# Recognition of Ribosomal Protein uL22 by an Antibody Fv

The target is the large ribosomal subunit protein uL22 from Bacteria, and the binder is an antibody Fv made of a VH and a VL domain. Residues are numbered sequentially along each chain.

Target sequence: MEARAYLRNARIAPRKVQIVLDLIRNKPVDIALATLELTPKAASPMVAKLLKSAMANAENNHNMNKDDLYVSECFVCPGPIMKRVMPRAQGRAFRILKRTSHITLVVKEKE

Starting Fv, VH and VL: VH: EVQLVESGGGLVKPGGSLKLSCAASGFTDDDPRMSWVRQTPEKRLELVAHIREKRGRIYYPDTVKGRFTISRDNAKNTLYLQMSSLKSEDTAMYYCTRDMEFYRVPEYWGQGTTLTVSS VL: DIVMTQSHKFMSTSVGDRVSITCKASQDIMYGLAWYQQRPGQSPKLLIYSARLRHTGVPDRFTGSGSGTDFTFTISSVQAEDLAVYYCQQFYTRKYTFGGGTKLEIK

Modelled complex:
């Protein structure tokens, strides 16, 4: 039995998310939350919020026990690339590419 | 506002039985993780049992497994600890606790009730 | 079991001083640590969780630090009401365990 949470079109590059996900893979959910709250990375707050959503889904929709949950899978896929125009001197502009991410967390009860 | 009140402590002979109660009030969360934590005469704190009300999820450390039973009456909002085969090592102040929502960390503590096991 | 060791059973200090209490885990527990205050005649009160995060309503003078196996609890400017026994607790496993306590005496 497993529960999932998804965050699509997160405004953060996939590599920045992957670094944070590697810290919590296979950890008990409360240790994972502690790690995220204390990790000063841009992705940490959004991954922590997503983990809380996965825990709530596990409890409310799958009747799982939050006491026994661990992060069984966590991954990021590239989302759409957002093109932003930045003004330059003399009225010229150029494009900046802003990457987005699709983030998935999966939690399971540990035996 | 938020209150946990333990009762049922007393003096019991070795091998005896006793049931502790914890009345809970003032909580808005409908599925808290609750525990019994004891403080020995040497002032050591030890987890005795915890329960998650929904689905009756229960944990016991080996020191009390098979001898102690934690339970909850949802209608009365009361936590229980049924203790049997009591030993002198079980002498302690027993606290009823409620954990933080996302952490196995006792957030709220009652005032405690004392169990003494002696012959 | 994960053994939590507080090497000092007693510490003496004065109002206004900075004091630090240590706690050592028998294995790596990452940030899975909490700190409690137990005043005389009272039950324990949660001060710090996740090694470094203050619980709601806890004054700024109480801070936690460390990770892994070595943890420190600091009171930046001791008040008279800080007379208490301080306990650390690991929550890395379901069988959470407590340190033996450090009694802070004022003056």
């Amino acid at each position: 039995m497993e529960a999932r949470a998804y965050l699509r079109n997160a405004r953060i590059a996939p590599r920045k998310v992957q670094i944070v996900l590697d810290l919590i893979r296979n950890k008990p959910v409360d240790i994972a939350l502690a790690t995220l709250e204390l990790t000063p990375k841009a992705a940490s707050p959004m991954v922590a919020k997503l983990l809380k959503s996965a825990m709530a889904n596990a409890e409310n929709n799958h009747n799982m026990n939050k006491d026994d949950l661990y992060v069984s899978e966590c991954f990021v896929c590239p989302g759409p690339i957002m093109k932003r125009v930045m003004p330059r001197a003399q009225g010229r502009a150029f494009r900046i590419l802003k990457r987005t991410s699709h983030i998935t967390l999966v939690v399971k009860e540990k035996e | 506002e938020v209150q946990l009140v333990e009762s049922g402590g007393g003096l019991v002979k070795p091998g005896g039985s006793l049931k502790l109660s914890c009345a809970a009030s003032g909580f808005t969360d409908d599925d808290p993780r609750m525990s019994w934590v004891r403080q020995t005469p040497e002032k050591r704190l030890e987890l005795v049992a915890h329960i998650r009300e929904k689905r009756g999820r229960i944990y016991y450390p080996d020191t009390v497994k098979g001898r102690f039973t934690i339970s909850r009456d949802n209608a009365k909002n009361t936590l229980y600890l049924q203790m049997s085969s009591l030993k002198s090592e079980d002498t302690a102040m027993y606290y009823c606790t409620r954990d933080m929502e996302f952490y196995r960390v006792p957030e709220y503590w009652g005032q405690g009730t004392t169990l003494t096991v002696s012959s | 079991d994960i053994v939590m060791t507080q090497s000092h059973k007693f510490m003496s200090t004065s109002v206004g001083d900075r004091v630090s209490i240590t706690c050592k885990a028998s294995q790596d527990i990452m940030y899975g640590l909490a700190w409690y205050q137990q005043r005389p005649g009272q039950s324990p009160k949660l001060l710090i969780y996740s090694a470094r995060l203050r619980h709601t309503g806890v004054p700024d003078r109480f801070t936690g630090s460390g990770s892994g196996t070595d943890f420190t609890f600091t009171i930046s400017s001791v008040q008279a009401e800080d007379l208490a026994v301080y306990y650390c607790q690991q929550f890395y496993t379901r069988k959470y365990t407590f340190g033996g306590g450090t009694k802070l005496e004022i003056k």

All structures here are computer models, and every effect on binding is a prediction scored from those models, not a laboratory measurement.

## VL CDR1: position 30

The first candidate carries VL M30V, a change in the first light-chain loop. It is predicted to bind better than the starting sequence and becomes the parent sequence. Met30 lies against target Lys27 and Ile31, where a loop leads into a helix. The shorter Val30 keeps the contact with Ile31 but gives up the one with Lys27. Elsewhere, VH Arg57 loses a salt bridge with target Glu109. On paper the new interface has fewer contacts, so the contacts do not explain the gain.

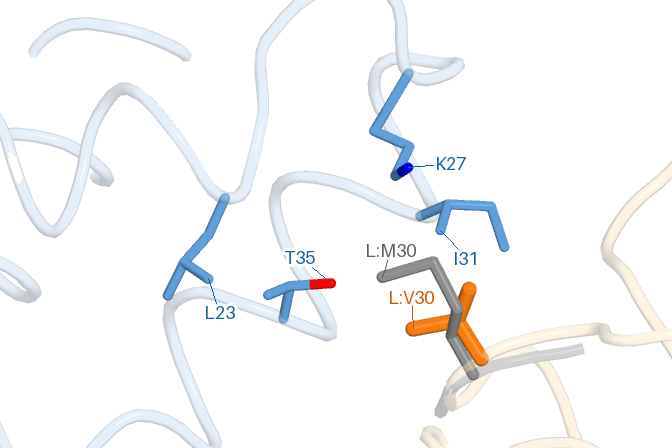
VL M30V, with the old side chain in gray, the new one in orange and target residues Lys27 and Ile31 among those in blue. In every panel, a dashed line is a polar contact in that particular model; a bond that most other predictions lack is treated as absent in the text.

The next candidate tests a large aromatic residue at the same place, VL V30Y. The change is predicted to be neutral, and the parent sequence keeps Val30. Tyr30 touches both Lys27 and Ile31, and the VH salt bridge between Arg57 and target Glu109 returns, along with new hydrogen bonds from VH Arg52 and Arg104. None of this raises the predicted affinity. The site seems to accept either a small aliphatic or a bulky aromatic side chain, and the added contacts apparently count for little.

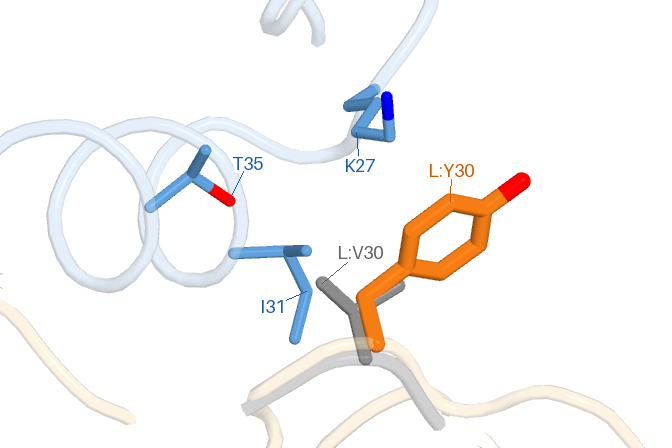
VL V30Y beside target residues Lys27, Ile31 and Thr35.

## VH CDR2: positions 52 and 57

VH R52W replaces a charged side chain with a broad aromatic one in the second heavy-chain loop. The candidate ranks lower than the parent sequence and is set aside. In the parent, Arg52 forms salt bridges with target Glu59 and Asp67, two acids on the target's helices. Trp52 instead rests against Lys66 and Asp67. The likely reason is lost charge pairing: tryptophan offers surface to this acidic patch but cannot neutralize it.

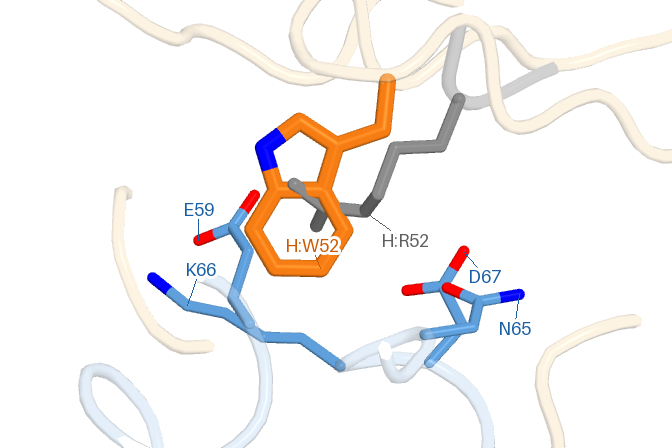
VH R52W near target residues Glu59, Lys66 and Asp67.

In the same loop, the next candidate carries VH R57H. Predicted affinity increases, and His57 enters the parent sequence. Arg57 had only been lying against target Asn65, in the loop between two helices. His57 keeps that contact and adds a hydrogen bond to Asn65. The model also no longer places VH Asp31 close to target Glu59, a pairing of like charges. A smaller, polar ring may simply suit this asparagine-rich loop better than a long charged chain.

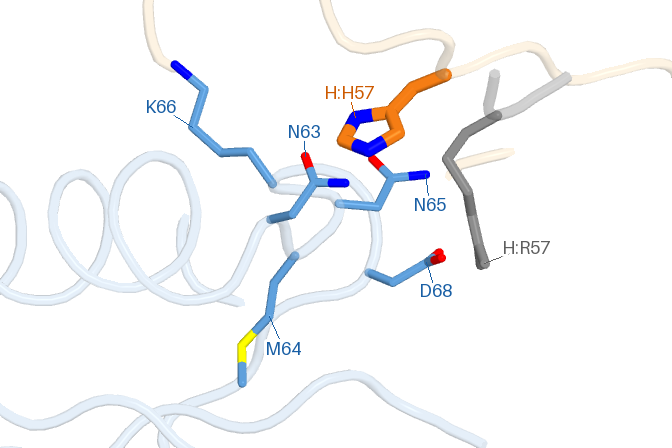
VH R57H at the target loop formed by Asn63, Met64 and Asn65.

## VL CDR2: positions 53 and 52

VL L53K puts a charged, flexible side chain where a greasy one had been. The effect is predicted to be neutral, so Leu53 stays. Leu53 sits against target Glu37 and Leu38 near the end of a helix, whereas Lys53 makes no steady contact with the target. Losing the packing without a predicted penalty suggests that this contact contributes little.

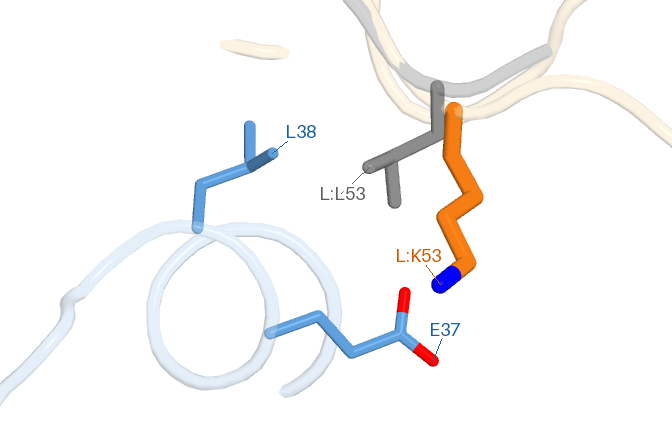
VL L53K facing target residues Glu37 and Leu38.

One position earlier, VL R52F swaps a long cationic side chain for an aromatic one. This candidate is predicted to bind worse, and Arg52 is retained. Both side chains lie against target Leu38, so the listed contact is the same before and after. The contacts therefore do not account for the drop. What clearly changes is the loss of a positive charge and of a flexible chain, either of which could matter.

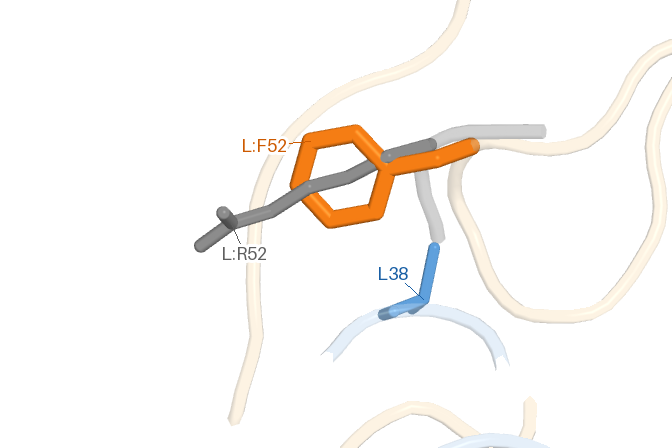
VL R52F against target residue Leu38.

## The CDR3 loops: VH 99, VL 92 and VH 103

VH D99R reverses the charge at a position near the start of the third heavy-chain loop. The change is predicted to be beneficial, and Arg99 joins the parent sequence. Asp99 had no steady contact with the target, while Arg99 forms a salt bridge with target Asp67. Its neighbors rearrange: VH Arg33 moves its salt bridge from Asp67 to Glu59 and comes close to the like-charged Lys66, and the backbone of VH Arg55 gains a hydrogen bond to Asn63. A plausible reason is that removing a negative charge beside an acidic target surface helps, whether or not the new salt bridge adds to it.

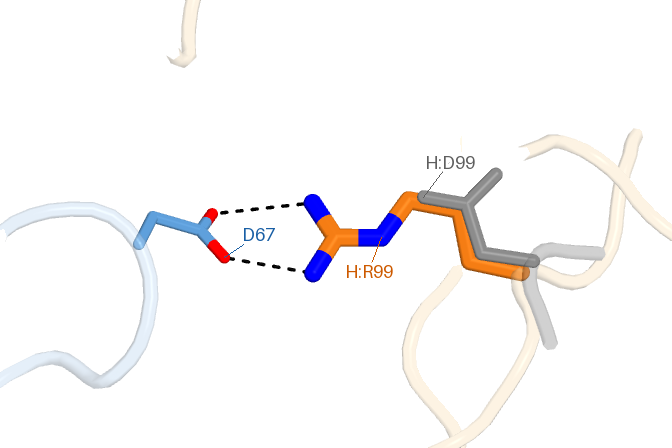
VH D99R beside target residue Asp67.

The following candidate separates those two possibilities in part: VH R99N leaves a neutral, polar side chain at the same position. It ranks level with the parent sequence, which is kept. Asn99 makes no steady contact, so the salt bridge from position 99 to target Asp67 is gone. VH Arg33 swings back to pair with Asp67, giving up Glu59, and VH His50 adds a hydrogen bond to Asp67. The acid thus remains satisfied by other residues, which may be why the arginine can be spared.

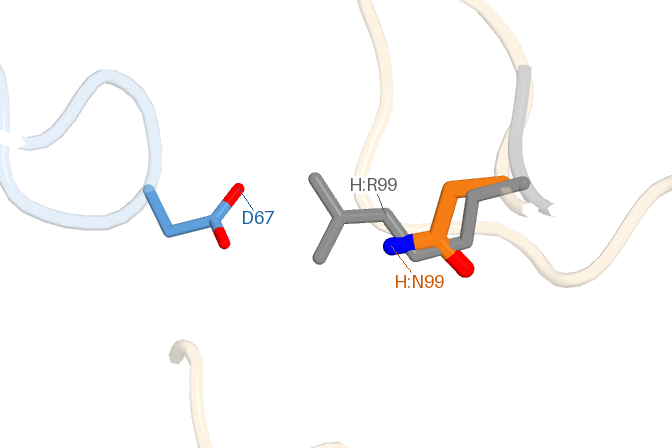
VH R99N beside target residue Asp67.

On the light chain, VL Y92M trades an aromatic ring for a flexible thioether chain. No real shift in predicted affinity follows, and Tyr92 stays. Both residues lie against target Pro28 and Ile31. At this nonpolar spot, filling the space seems to matter more than aromatic character.

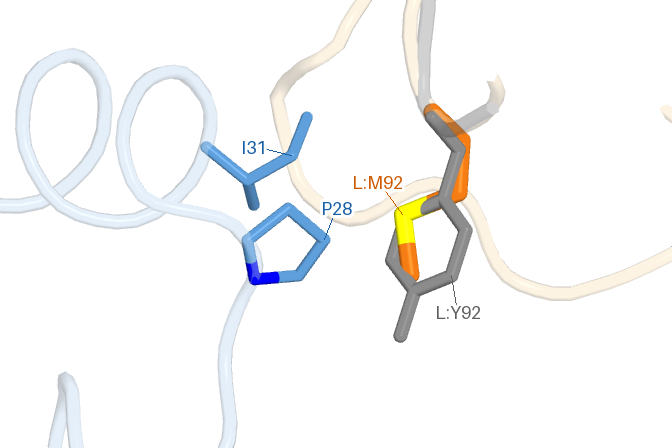
VL Y92M over target residues Pro28 and Ile31.

Back in the heavy-chain loop, VH Y103I removes a ring and its hydroxyl group. Predicted affinity decreases, and the candidate is dropped. Tyr103 packs among target Asp30, Leu33 and Ala34 and hydrogen-bonds to Glu37, so it spans a stretch of one helix. Ile103 touches only Asp30, and the neighboring VH Phe102 loses its contact with Met55. Isoleucine is probably too small, and lacks the polar group, to do both of tyrosine's jobs.

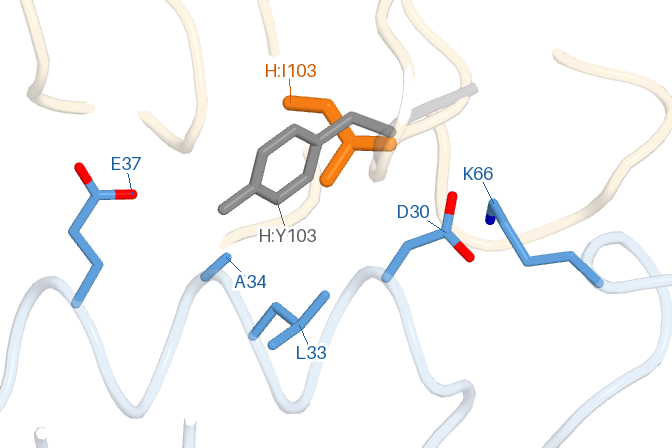
VH Y103I along the target helix bearing Asp30, Leu33, Ala34 and Glu37.

## VL CDR1 and CDR2: positions 31 and 52

VL Y31F deletes a single hydroxyl group. This candidate is predicted to bind about as well as the parent sequence, which is unchanged. Tyr31 rests on target Ala34, Thr35 and Leu38; Phe31 keeps the last two. No hydrogen bond from the tyrosine is seen in the parent, so the hydroxyl has little evident role, and the ring that remains does most of the same packing.

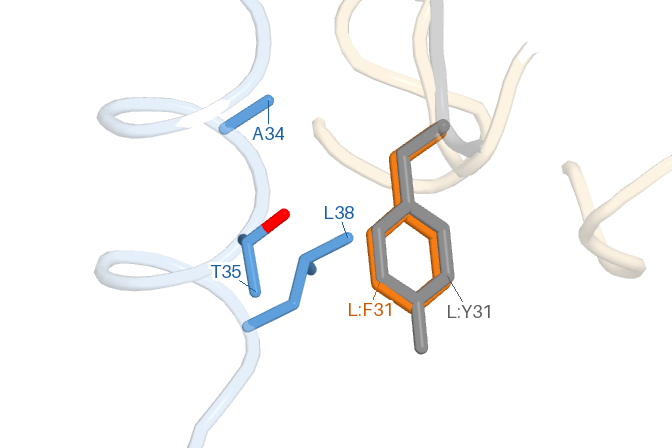
VL Y31F above target residues Ala34, Thr35 and Leu38.

Position 52 of the light chain comes up again with VL R52K, which keeps the positive charge on a different head group. The result is predicted to be neutral, and Arg52 remains. Lys52 lies against target Leu38, just as arginine does. Taken with the phenylalanine variant, this fits a preference for a long cationic side chain here, though no partner for the charge appears in the model.

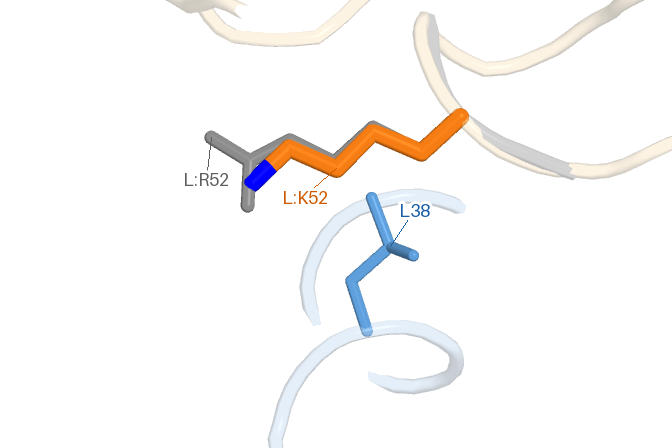
VL R52K against target residue Leu38.

## The VH loops: positions 57, 33 and 102

VH H57M replaces the histidine with a nonpolar chain of moderate length. The change is predicted to be deleterious, and His57 stays. In the current parent, the His57 side chain hydrogen-bonds to the backbone of target Asn63 and packs on Asn65. Met57 packs on Met64 and Asn65 but cannot form that hydrogen bond. VH Arg55 also loses its packing on Glu59 and its backbone hydrogen bond to Asn63. The loss of polar contacts with this loop is the likeliest cause.

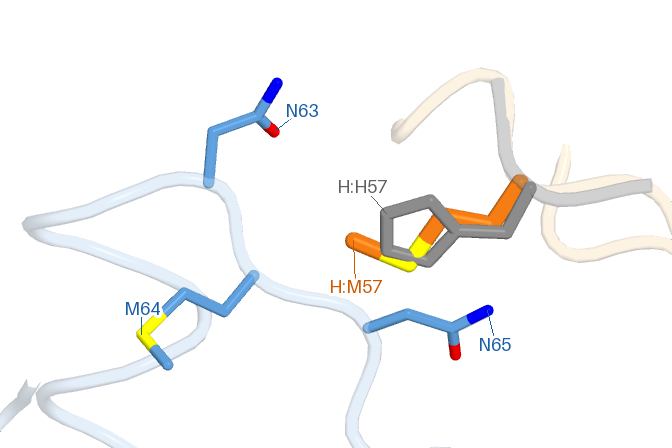
VH H57M at target residues Asn63, Met64 and Asn65.

In the first heavy-chain loop, VH R33T exchanges a long cation for a small polar residue. Predicted binding is essentially unaltered, and Arg33 is kept. Arg33 pairs with target Glu59 but also lies against Lys66, which carries the same charge. Thr33 makes no steady contact, while VH His50 gains a hydrogen bond to Asp67. One attraction and one repulsion vanish together, which may explain the even result.

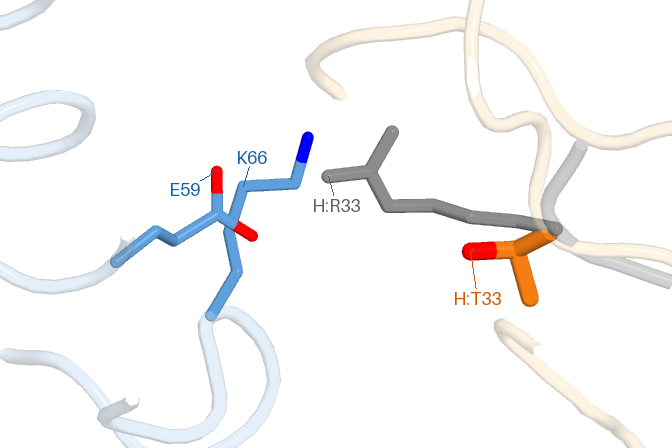
VH R33T near target residues Glu59 and Lys66.

VH F102Y adds a hydroxyl group to a ring in the third heavy-chain loop. The candidate ranks on a par with the parent sequence, and Phe102 remains. Either ring packs on target Leu33, Lys52 and Met55, between two helices. The aromatic face appears to do the work, with the extra hydroxyl neither helping nor hurting.

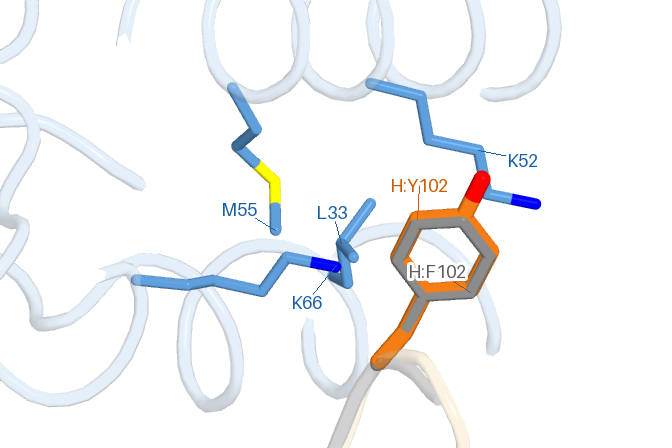
VH F102Y among target residues Leu33, Lys52 and Met55.

## The assembled interface

The best design overall combines VL M30V with VH R57H/D99R, and it is predicted to bind far better than the starting sequence.

Final Fv, VH and VL: VH: EVQLVESGGGLVKPGGSLKLSCAASGFTDDDPRMSWVRQTPEKRLELVAHIREKRGHIYYPDTVKGRFTISRDNAKNTLYLQMSSLKSEDTAMYYCTRRMEFYRVPEYWGQGTTLTVSS VL: DIVMTQSHKFMSTSVGDRVSITCKASQDIVYGLAWYQQRPGQSPKLLIYSARLRHTGVPDRFTGSGSGTDFTFTISSVQAEDLAVYYCQQFYTRKYTFGGGTKLEIK

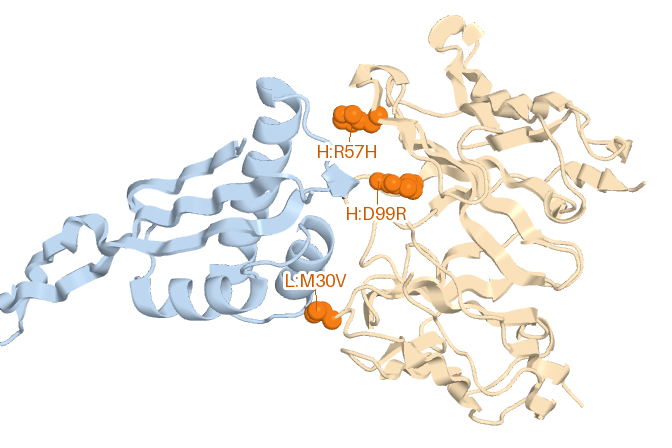
The whole final complex, with the target in pale blue, the binder in pale orange and the side chains that differ from the start as orange spheres.

## What uL22 asks of a binder

The predictions favor an Fv that matches two kinds of surface. The first is acidic, formed by target Glu59 and Asp67. VH position 52 should keep its arginine, since tryptophan costs predicted affinity there. VH position 99 should not be aspartate; arginine and asparagine do equally well, so avoiding the negative charge may matter more than gaining a salt bridge. VH position 33 is tolerant, with threonine matching arginine.

The second surface is the nonpolar side of the helix running from Asp30 to Leu38, together with Lys52 and Met55. VH position 103 needs a tyrosine, or at least something better than isoleucine at both packing and polar contact. VH position 102 and VL position 31 accept either phenylalanine or tyrosine, and VL position 92 accepts tyrosine or methionine. VL position 30 favors valine or tyrosine over methionine, for reasons the contacts leave open. VL position 52 favors arginine or lysine and disfavors phenylalanine, while VL position 53 tolerates both leucine and lysine.

Between these surfaces, the loop from Asn63 to Asn65 favors a polar partner: histidine at VH position 57 outranks both arginine and methionine. In general, the predictions advise against placing acids near Asp67, and against trading a charged or hydrogen-bonding side chain for a purely nonpolar one where the target itself is polar. Several other contacts, such as those of VH Arg104 with Asp30 and VL Arg94 with Asp68, look favorable in the model but were never varied, so their importance remains open.